Reading an antibody interface on an HMA domain

Target, an HMA domain-containing protein from Chitinophagaceae, possibly one domain of it: MPAKNVTLQFPNFTSMKRMVERCSLQVTSFDTMNYTISGNFTPDIMTMAINQLGAEVFAGQRAGVHFF
Starting antibody Fv, the first template: VH: QVQLPESGPRLVKPSETLSLTCSVSGESINSVGLAATWIRQHPGKGLEWIGNIDPGGKAEYSPSLKTRLTISIDTSKNQFYLRLNSATAADTAVYYCARWLVRRTRRGLSLAGMEVWGQGTTVTVSS VL: DIVMTQSPLSLPVTPGEPASISCRSSQSLLLSGGINYLDWYLQKPGQSPQLLIYLASNRASGVPDRFSGSGSGTYFTLKISRVEAEDVGVYYCMQNLETPYTFGQGTKVEIK

Co-folded model of the target and the binder:
């Protein structure tokens, strides 16, 4: 599946550090105020970030799931 | 050039609160670093990690100190803070602040460890 | 907590000779993608620690190429190919895979 450009929010510095090192080429920007990393992440990396690192899609991000 | 001078009282009485400030100069807290880290070194001993704080105010603490420890940040002042309640002689140490930096490498972005350290400040806890 | 064990704890060297320091971790520091979360620091006499090697094998900015790091999993090595007088001090390995981050006991390198 193609990579998607999304913003992910991490629960702490250590989790964000692991993400940066695992997928550094897919990262396009940081937001140090919100612990967010933006990038074009492959589905495998998205699954790892969410399930292993506790990432969440950042509030205000539309990722094909509706905020109602 | 980024510098991280630490400051605060060098003598603390037992049961009082140890309070230190790390001032960031040369660059904004928000521009490069992702986290500030406090490290201490007891007399004649090795290095001990105390905790991290990010610009958003989320902290991680050493479990051995967690119940007494607060690390905080004020991004408008470019300062990080350490507060350790109920000090004892076992808290006598040199205290360092350090920052993690993001580097662009051939592999992409990387966190290159704690590349910037303060000069350290000695805190003695004694009656 | 991940325990880091260095060997040797004291290392007298002759200038110009190689030096080697080992570091063992109580659990693997290797994650998927081949990343080892192990750094090396040098604390010269009277100074703050300085980063030498990050993620097991990458030299930090300004670190001479006589310093090299290797290893994976639970065993890591720092090598100095030709020791100089300015290399004296205490060398620490540190894991940053998970909190609490932990250091080895330190290896004091000094000139004979």

Look first at the site. It joins helix residues F13, T14, M16, K17, R18, V20, E21, R22 and Q52 to strand residues T28, F30, Y35 and I37, with S24, L25, Q26, V27, T32 and M33 in the loops. So we have greasy patches, a basic stretch and one acid, E21. Numbering runs straight along each chain. Every structure and outcome here is computed; nobody has made or tested these binders. The starting template has no settled modelled pose, so its contacts can't be read.

1. Tell me if heavy-chain N30->R + heavy-chain S110->P + light-chain L55->N compromises binding. Yes, the prediction is weaker binding, and the template stays. The replacements fall in the first and third heavy-chain loops and the second light-chain loop. Neither version docks in a dependable way, so no contact explains the drop.

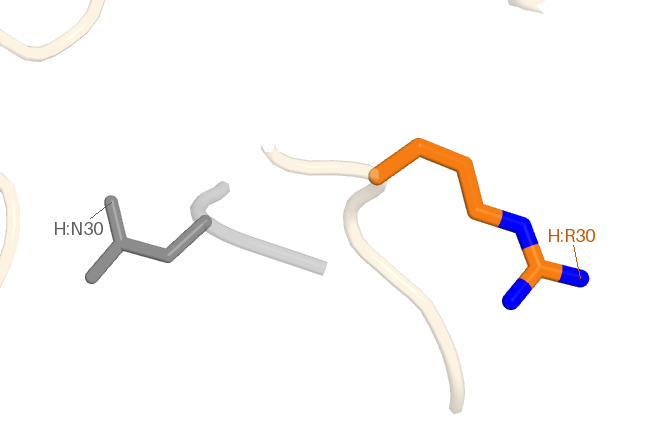
Heavy-chain N30->R, with the old side chain gray and the new one orange; target residues would be blue, but none is close enough to draw. Dashes in these pictures mark polar contacts in a single prediction; the text counts only contacts that most of the models share.

2. Where does the heavy-chain G33->S + heavy-chain R107->G + heavy-chain L111->V variant land relative to the template? Above it, by prediction, and all three replacements carry forward. A readable pose now appears. In the third loop, V111 packs against the target's K17 and V20, and its backbone hydrogen-bonds to E21; G107 sits near S24 and L25. In the first loop, S33 comes close to T32. Valine's small greasy side chain plausibly suits V20, but the three changes arrive together, so none earns sole credit.

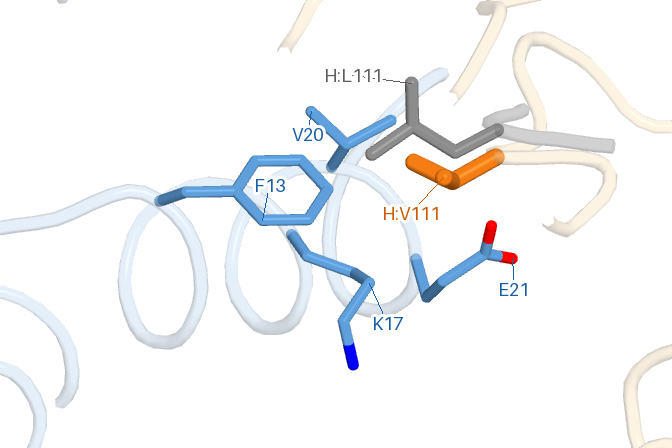
Heavy-chain L111->V beside target residues F13, K17, V20 and E21.

3. Claim: the heavy-chain G108->N + light-chain S32->A + light-chain L55->I variant is a better binder than the template. Agree or disagree? Disagree; it is predicted to bind worse, and the template stands. Before, G108 lies near the target's S24 and L25, light-chain S32 near R22, and light-chain L55 packs on E21. Afterwards the model finds no dependable pose, and all three contacts go. Since these are modest changes made together, the contacts don't say which one matters.

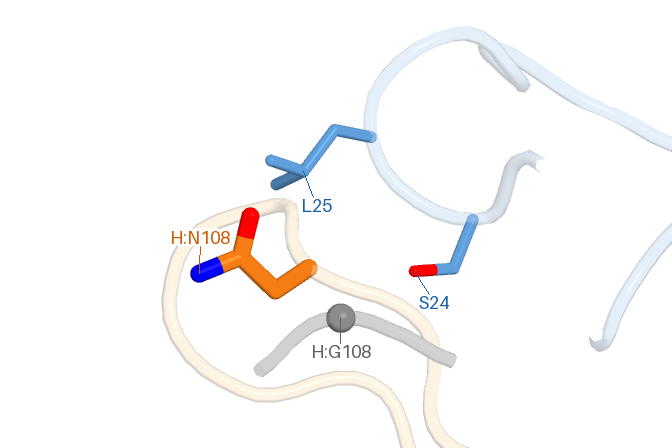
Heavy-chain G108->N near target residues S24 and L25.

4. Before I put heavy-chain G108->E + light-chain L97->I + light-chain E98->S on the order sheet, tell me: does it hurt binding to the target? Yes, predicted binding suffers, and nothing is carried forward. In the template, light-chain L97 packs on R18 and hydrogen-bonds to it through its backbone, while light-chain E98 sits near T14 and R18. The variant loses its reliable pose. Removing E98's negative charge beside basic R18 may contribute, though the other two replacements could be to blame.

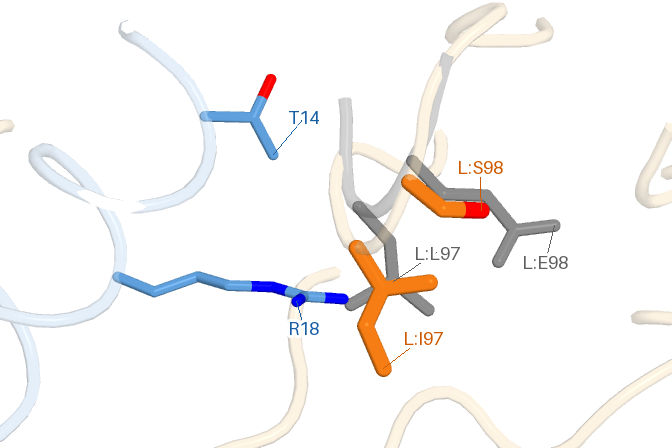
Light-chain L97->I and E98->S near target residues T14 and R18.

5. Tell me if heavy-chain N30->W + heavy-chain W100->D + light-chain I35->R compromises binding. Yes, severely, according to the prediction; the template is kept. W100, in the third heavy-chain loop, had packed on the target's F13 and K17, light-chain I35 on E21, and N30 had sat close to F68. None of this survives in a trustworthy pose. Trading W100's broad aromatic surface for a small charged side chain beside F13 is a likely cost, but not an isolated one.

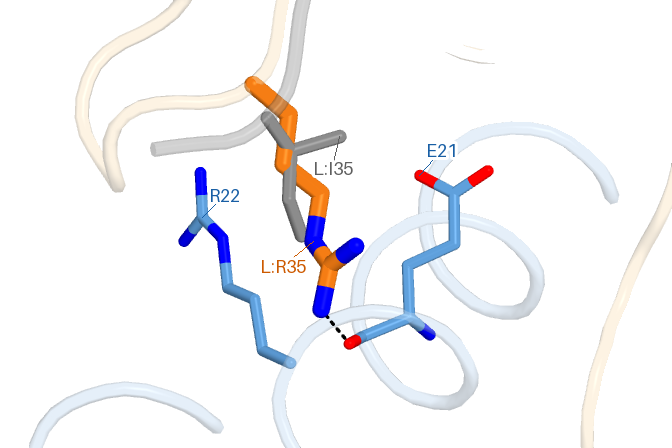
Light-chain I35->R near target residues E21 and R22.

6. Where does the heavy-chain G56->A + light-chain Y37->E + light-chain N96->D variant land relative to the template? Above it, in the prediction, and all three replacements join the template. Light-chain Y37 had packed on R18 and E21; E37 instead forms a salt bridge with K17. Light-chain D96 keeps N96's packing and backbone hydrogen bond to K17 and adds a salt bridge. A56 now packs on Y35, where G56 had only neared T32 and M33. Two acids facing a lysine plausibly help, even with E37 uncomfortably close to the target's own acid, E21. Heavy-chain P55 loses T32 and L109 loses F30.

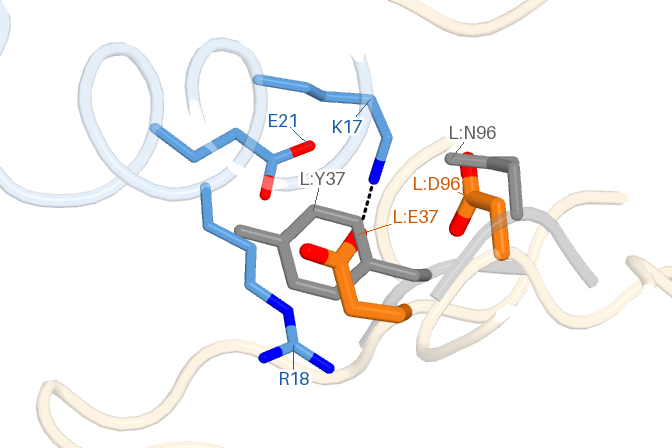
Light-chain Y37->E and N96->D around target residues K17, R18 and E21.

7. Claim: the heavy-chain N52->D + heavy-chain G107->Y + heavy-chain L109->N variant is a better binder than the template. Agree or disagree? Disagree; predicted binding is worse, and the template is unchanged. L109 had packed on the target's V27 and F67, with a backbone hydrogen bond to S24; N109 packs only on S24. Y107 stays near L25 but leaves S24, and D52 still packs on F13 as N52 did. D54 gains F13 and a hydrogen bond to Y35, while E60 loses N12 and T14. A polar side chain replacing a greasy one at 109 is the likeliest cost.

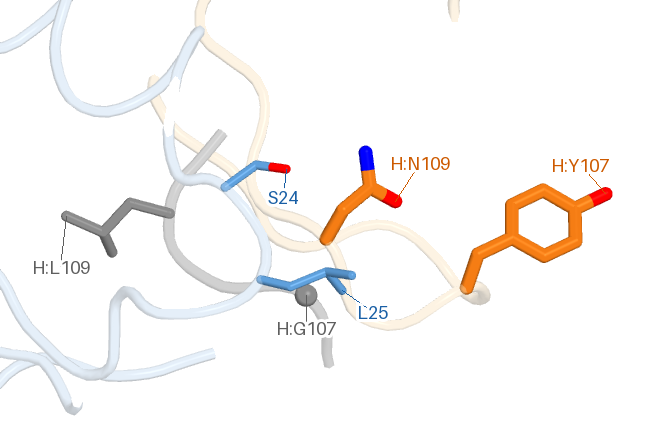
Heavy-chain L109->N and G107->Y near target residues S24 and L25, with the old binder laid onto the new pose.

8. Before I put heavy-chain I29->V + heavy-chain V102->I + light-chain I35->K on the order sheet, tell me: does it hurt binding to the target? No, it is predicted to help, and all three replacements are kept. I102 packs on V20, where V102 had only approached F67. Light-chain K35 still packs on E21 and adds a side-chain hydrogen bond to that residue's backbone, though it gives up I35's packing on R22. V29 loses a faint contact with F68. The new hydrogen bond may help; positive charge alone can't be the recipe, since arginine at 35 came in a losing set.

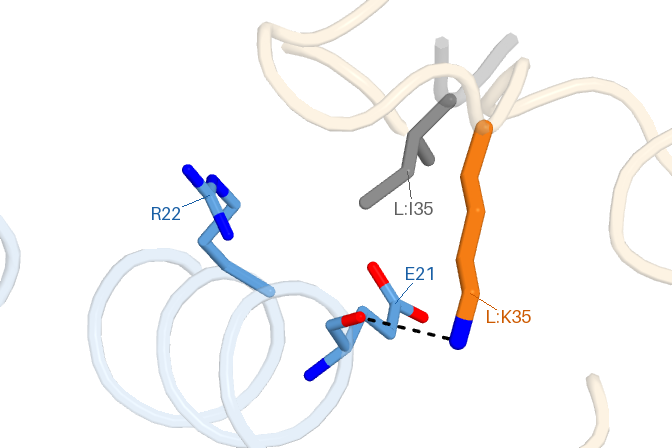
Light-chain I35->K near target residues E21 and R22.

9. Tell me if heavy-chain A56->V + light-chain S32->M + light-chain K35->Y compromises binding. Yes, and by a large margin in the prediction; the template holds. A56 had packed on the target's Y35, light-chain K35 had held E21, and light-chain S32 had sat near R22. The variant has no pose worth reading. Tyrosine can't supply lysine's charge next to acidic E21, which is one possible cost among three.

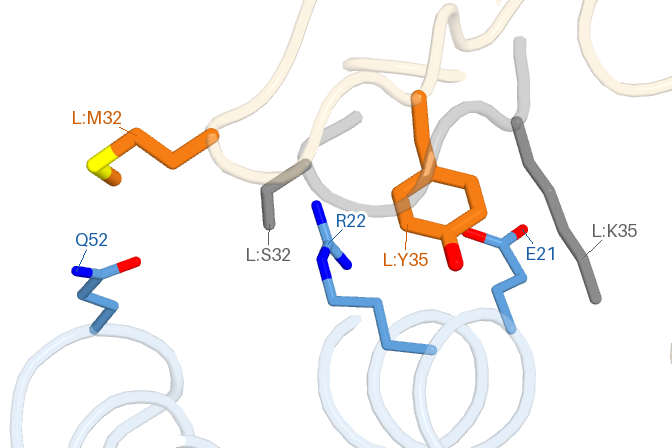
Light-chain K35->Y and S32->M near target residues E21, R22 and Q52.

10. Where does the heavy-chain P55->Q + heavy-chain G108->I + light-chain A60->F variant land relative to the template? Above it, the model predicts, so these three replacements are carried forward. The whole pose shifts. Q55 packs on T32 and M33, where P55 had packed on Y35, and I108 packs on S24, which G108 had only approached. S33 gains a backbone hydrogen bond to T32, although E60 loses N12 and T14. Light-chain F60 touches nothing on the target, as A60 did. The larger side chains at 55 and 108 plausibly fill more of the loop surface.

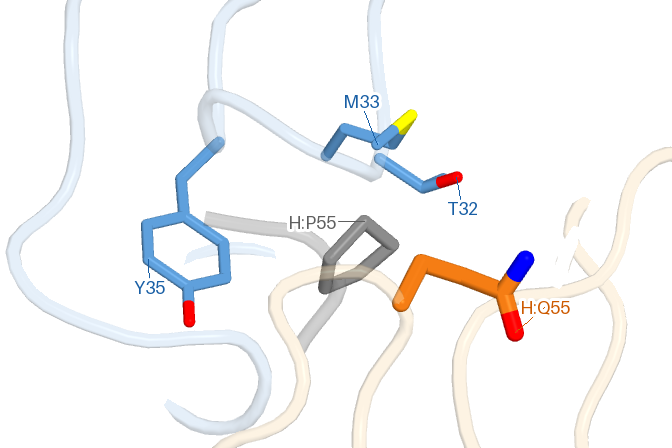
Heavy-chain P55->Q near target residues T32, M33 and Y35.

11. Claim: the heavy-chain K58->R + heavy-chain V111->L + light-chain L55->I variant is a better binder than the template. Agree or disagree? Disagree; the prediction puts it lower, and the template remains. Yet L111 packs on K17 and V20 just as V111 does, light-chain I55 keeps E21, and R58 even gains a hydrogen bond to the backbone of P11. Light-chain K35 does lose its packing on E21. That aside, the contacts don't account for the result.

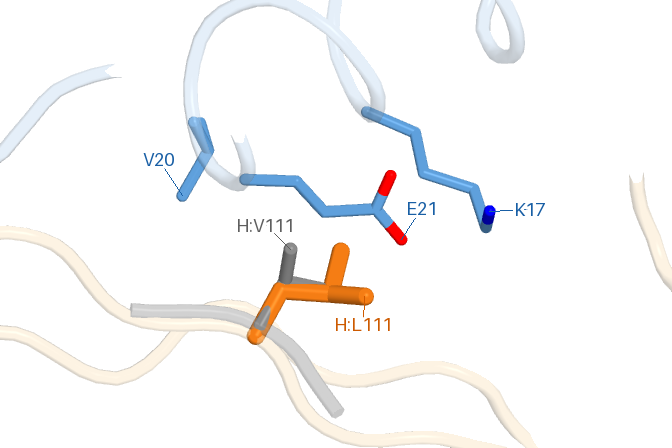
Heavy-chain V111->L near target residues K17, V20 and E21.

12. Before I put heavy-chain S33->L + heavy-chain N52->W + heavy-chain V111->N on the order sheet, tell me: does it hurt binding to the target? Yes, badly, by prediction, and the template is retained. L33 loses S33's backbone hydrogen bond to T32. N111 merely hovers near K17, V20 and E21, where V111 had packed on the first two. W52 does pack on F13, and light-chain S32 gains hydrogen bonds to R22 and Q52, but Q55 lets go of T32 and M33. Polar asparagine is probably a poor partner for V20, though S33->L may share the blame.

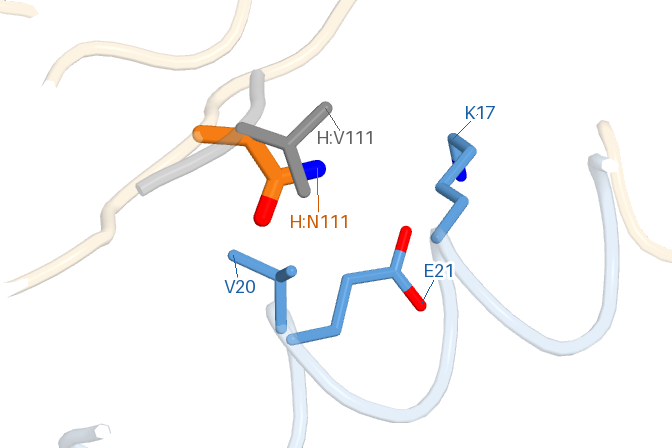
Heavy-chain V111->N near target residues K17, V20 and E21.

13. Tell me if heavy-chain A56->W + heavy-chain V111->D + light-chain S32->A compromises binding. Yes, the predicted loss is large, and the template survives intact. A56 had packed on Y35, V111 on K17 and V20, and light-chain S32 had sat near R22 and Q52. No dependable pose remains to show where the new side chains go. Aspartate puts a charge where greasy V20 had a greasy partner, a plausible cost that this set can't isolate.

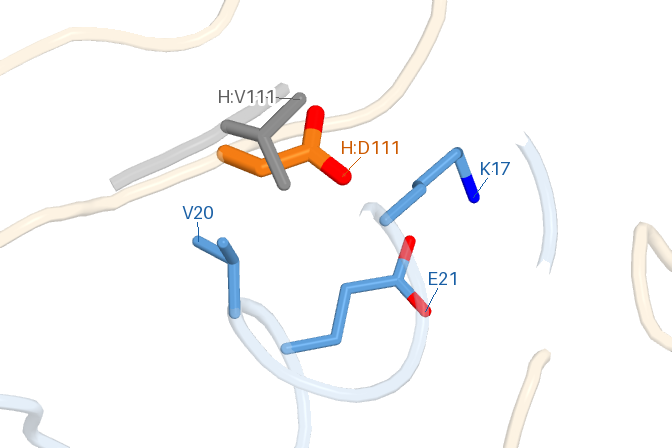
Heavy-chain V111->D near target residues K17, V20 and E21.

14. Where does the heavy-chain I102->L + heavy-chain L109->E + light-chain L97->F variant land relative to the template? Below it, in the prediction, and the template doesn't change. L109 had packed on V20, V27, F30 and I37 and paired backbones with L25; E109 keeps only a backbone hydrogen bond, to S24. L102 swaps M16 for F68 while holding F30, and light-chain F97 keeps the backbone hydrogen bond to R18. A charged side chain at 109 is a likely misfit for that greasy pocket.

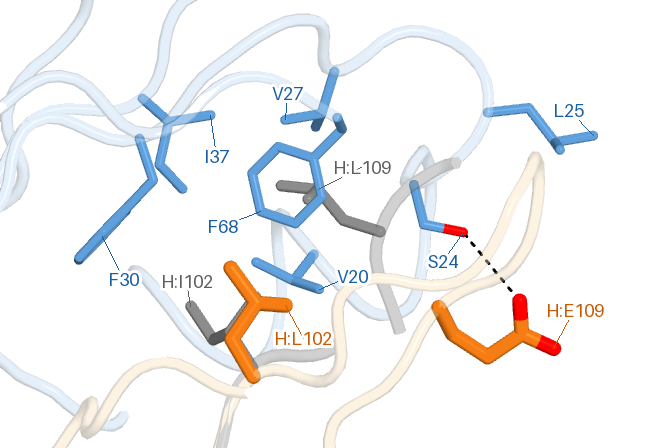
Heavy-chain L109->E and I102->L among target residues V20, S24, L25, V27, F30, I37 and F68.

15. Claim: the light-chain G33->F + light-chain G34->F + light-chain D96->A variant is a better binder than the template. Agree or disagree? Disagree; predicted binding is about equal, and the replacements are not adopted. F34 packs broadly on R18, R22, M48, Q52 and L53, and F33 packs on Q52 with a backbone hydrogen bond to R22. A96, however, gives up D96's salt bridge with K17. The new aromatic surface may offset the lost charge pair.

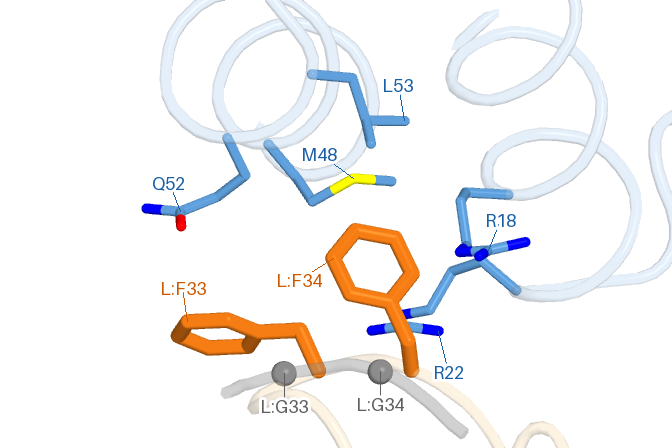
Light-chain G34->F and G33->F around target residues R18, R22, M48, Q52 and L53.

So the best design is the template set by the P55->Q, G108->I and light-chain A60->F replacements, predicted to bind far better than the start.

Best design: VH: QVQLPESGPRLVKPSETLSLTCSVSGESVNSVSLAATWIRQHPGKGLEWIGNIDQAGKAEYSPSLKTRLTISIDTSKNQFYLRLNSATAADTAVYYCARWLIRRTRGILSVAGMEVWGQGTTVTVSS VL: DIVMTQSPLSLPVTPGEPASISCRSSQSLLLSGGKNELDWYLQKPGQSPQLLIYLASNRFSGVPDRFSGSGSGTYFTLKISRVEAEDVGVYYCMQDLETPYTFGQGTKVEIK

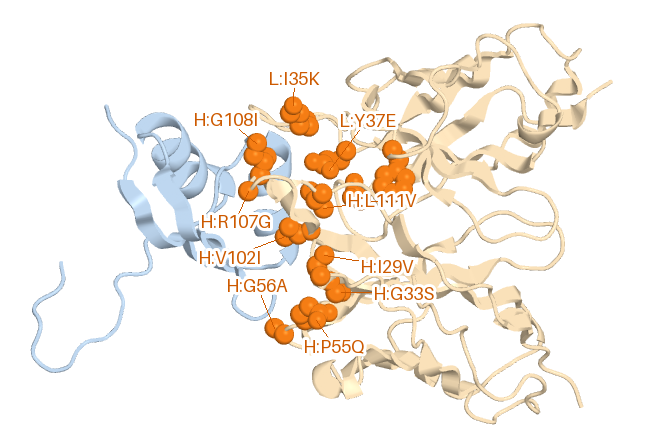
The whole complex, target pale blue and binder pale orange, with side chains that differ from the start shown as orange spheres.

What does this target want from a binder? The predictions favor a greasy heavy-chain core. Keep leucine at 109, against V20, V27, F30 and I37; asparagine and glutamate there both came in losing sets. Keep valine at 111, against K17 and V20: asparagine and aspartate sat in heavy losses, and even leucine fared worse. Isoleucine at 102 and tryptophan at 100 add greasy and aromatic surface. Around the T32 loop, favor serine at 33, glutamine at 55 and alanine at 56, since valine and tryptophan at 56 both appeared in large losses.

On the light chain, the predictions favor acids at 37 and 96 facing K17, though the last variant suggests 96 can be traded if other contacts compensate. Lysine suits 35, beside E21; arginine and tyrosine there came in losing sets. Leucine at 97 keeps its backbone bond to R18. Above all, avoid polar or charged side chains against the greasy patch, and bulk at heavy-chain 56. Because replacements came in threes, treat each single-position lesson as a lead, not a proof.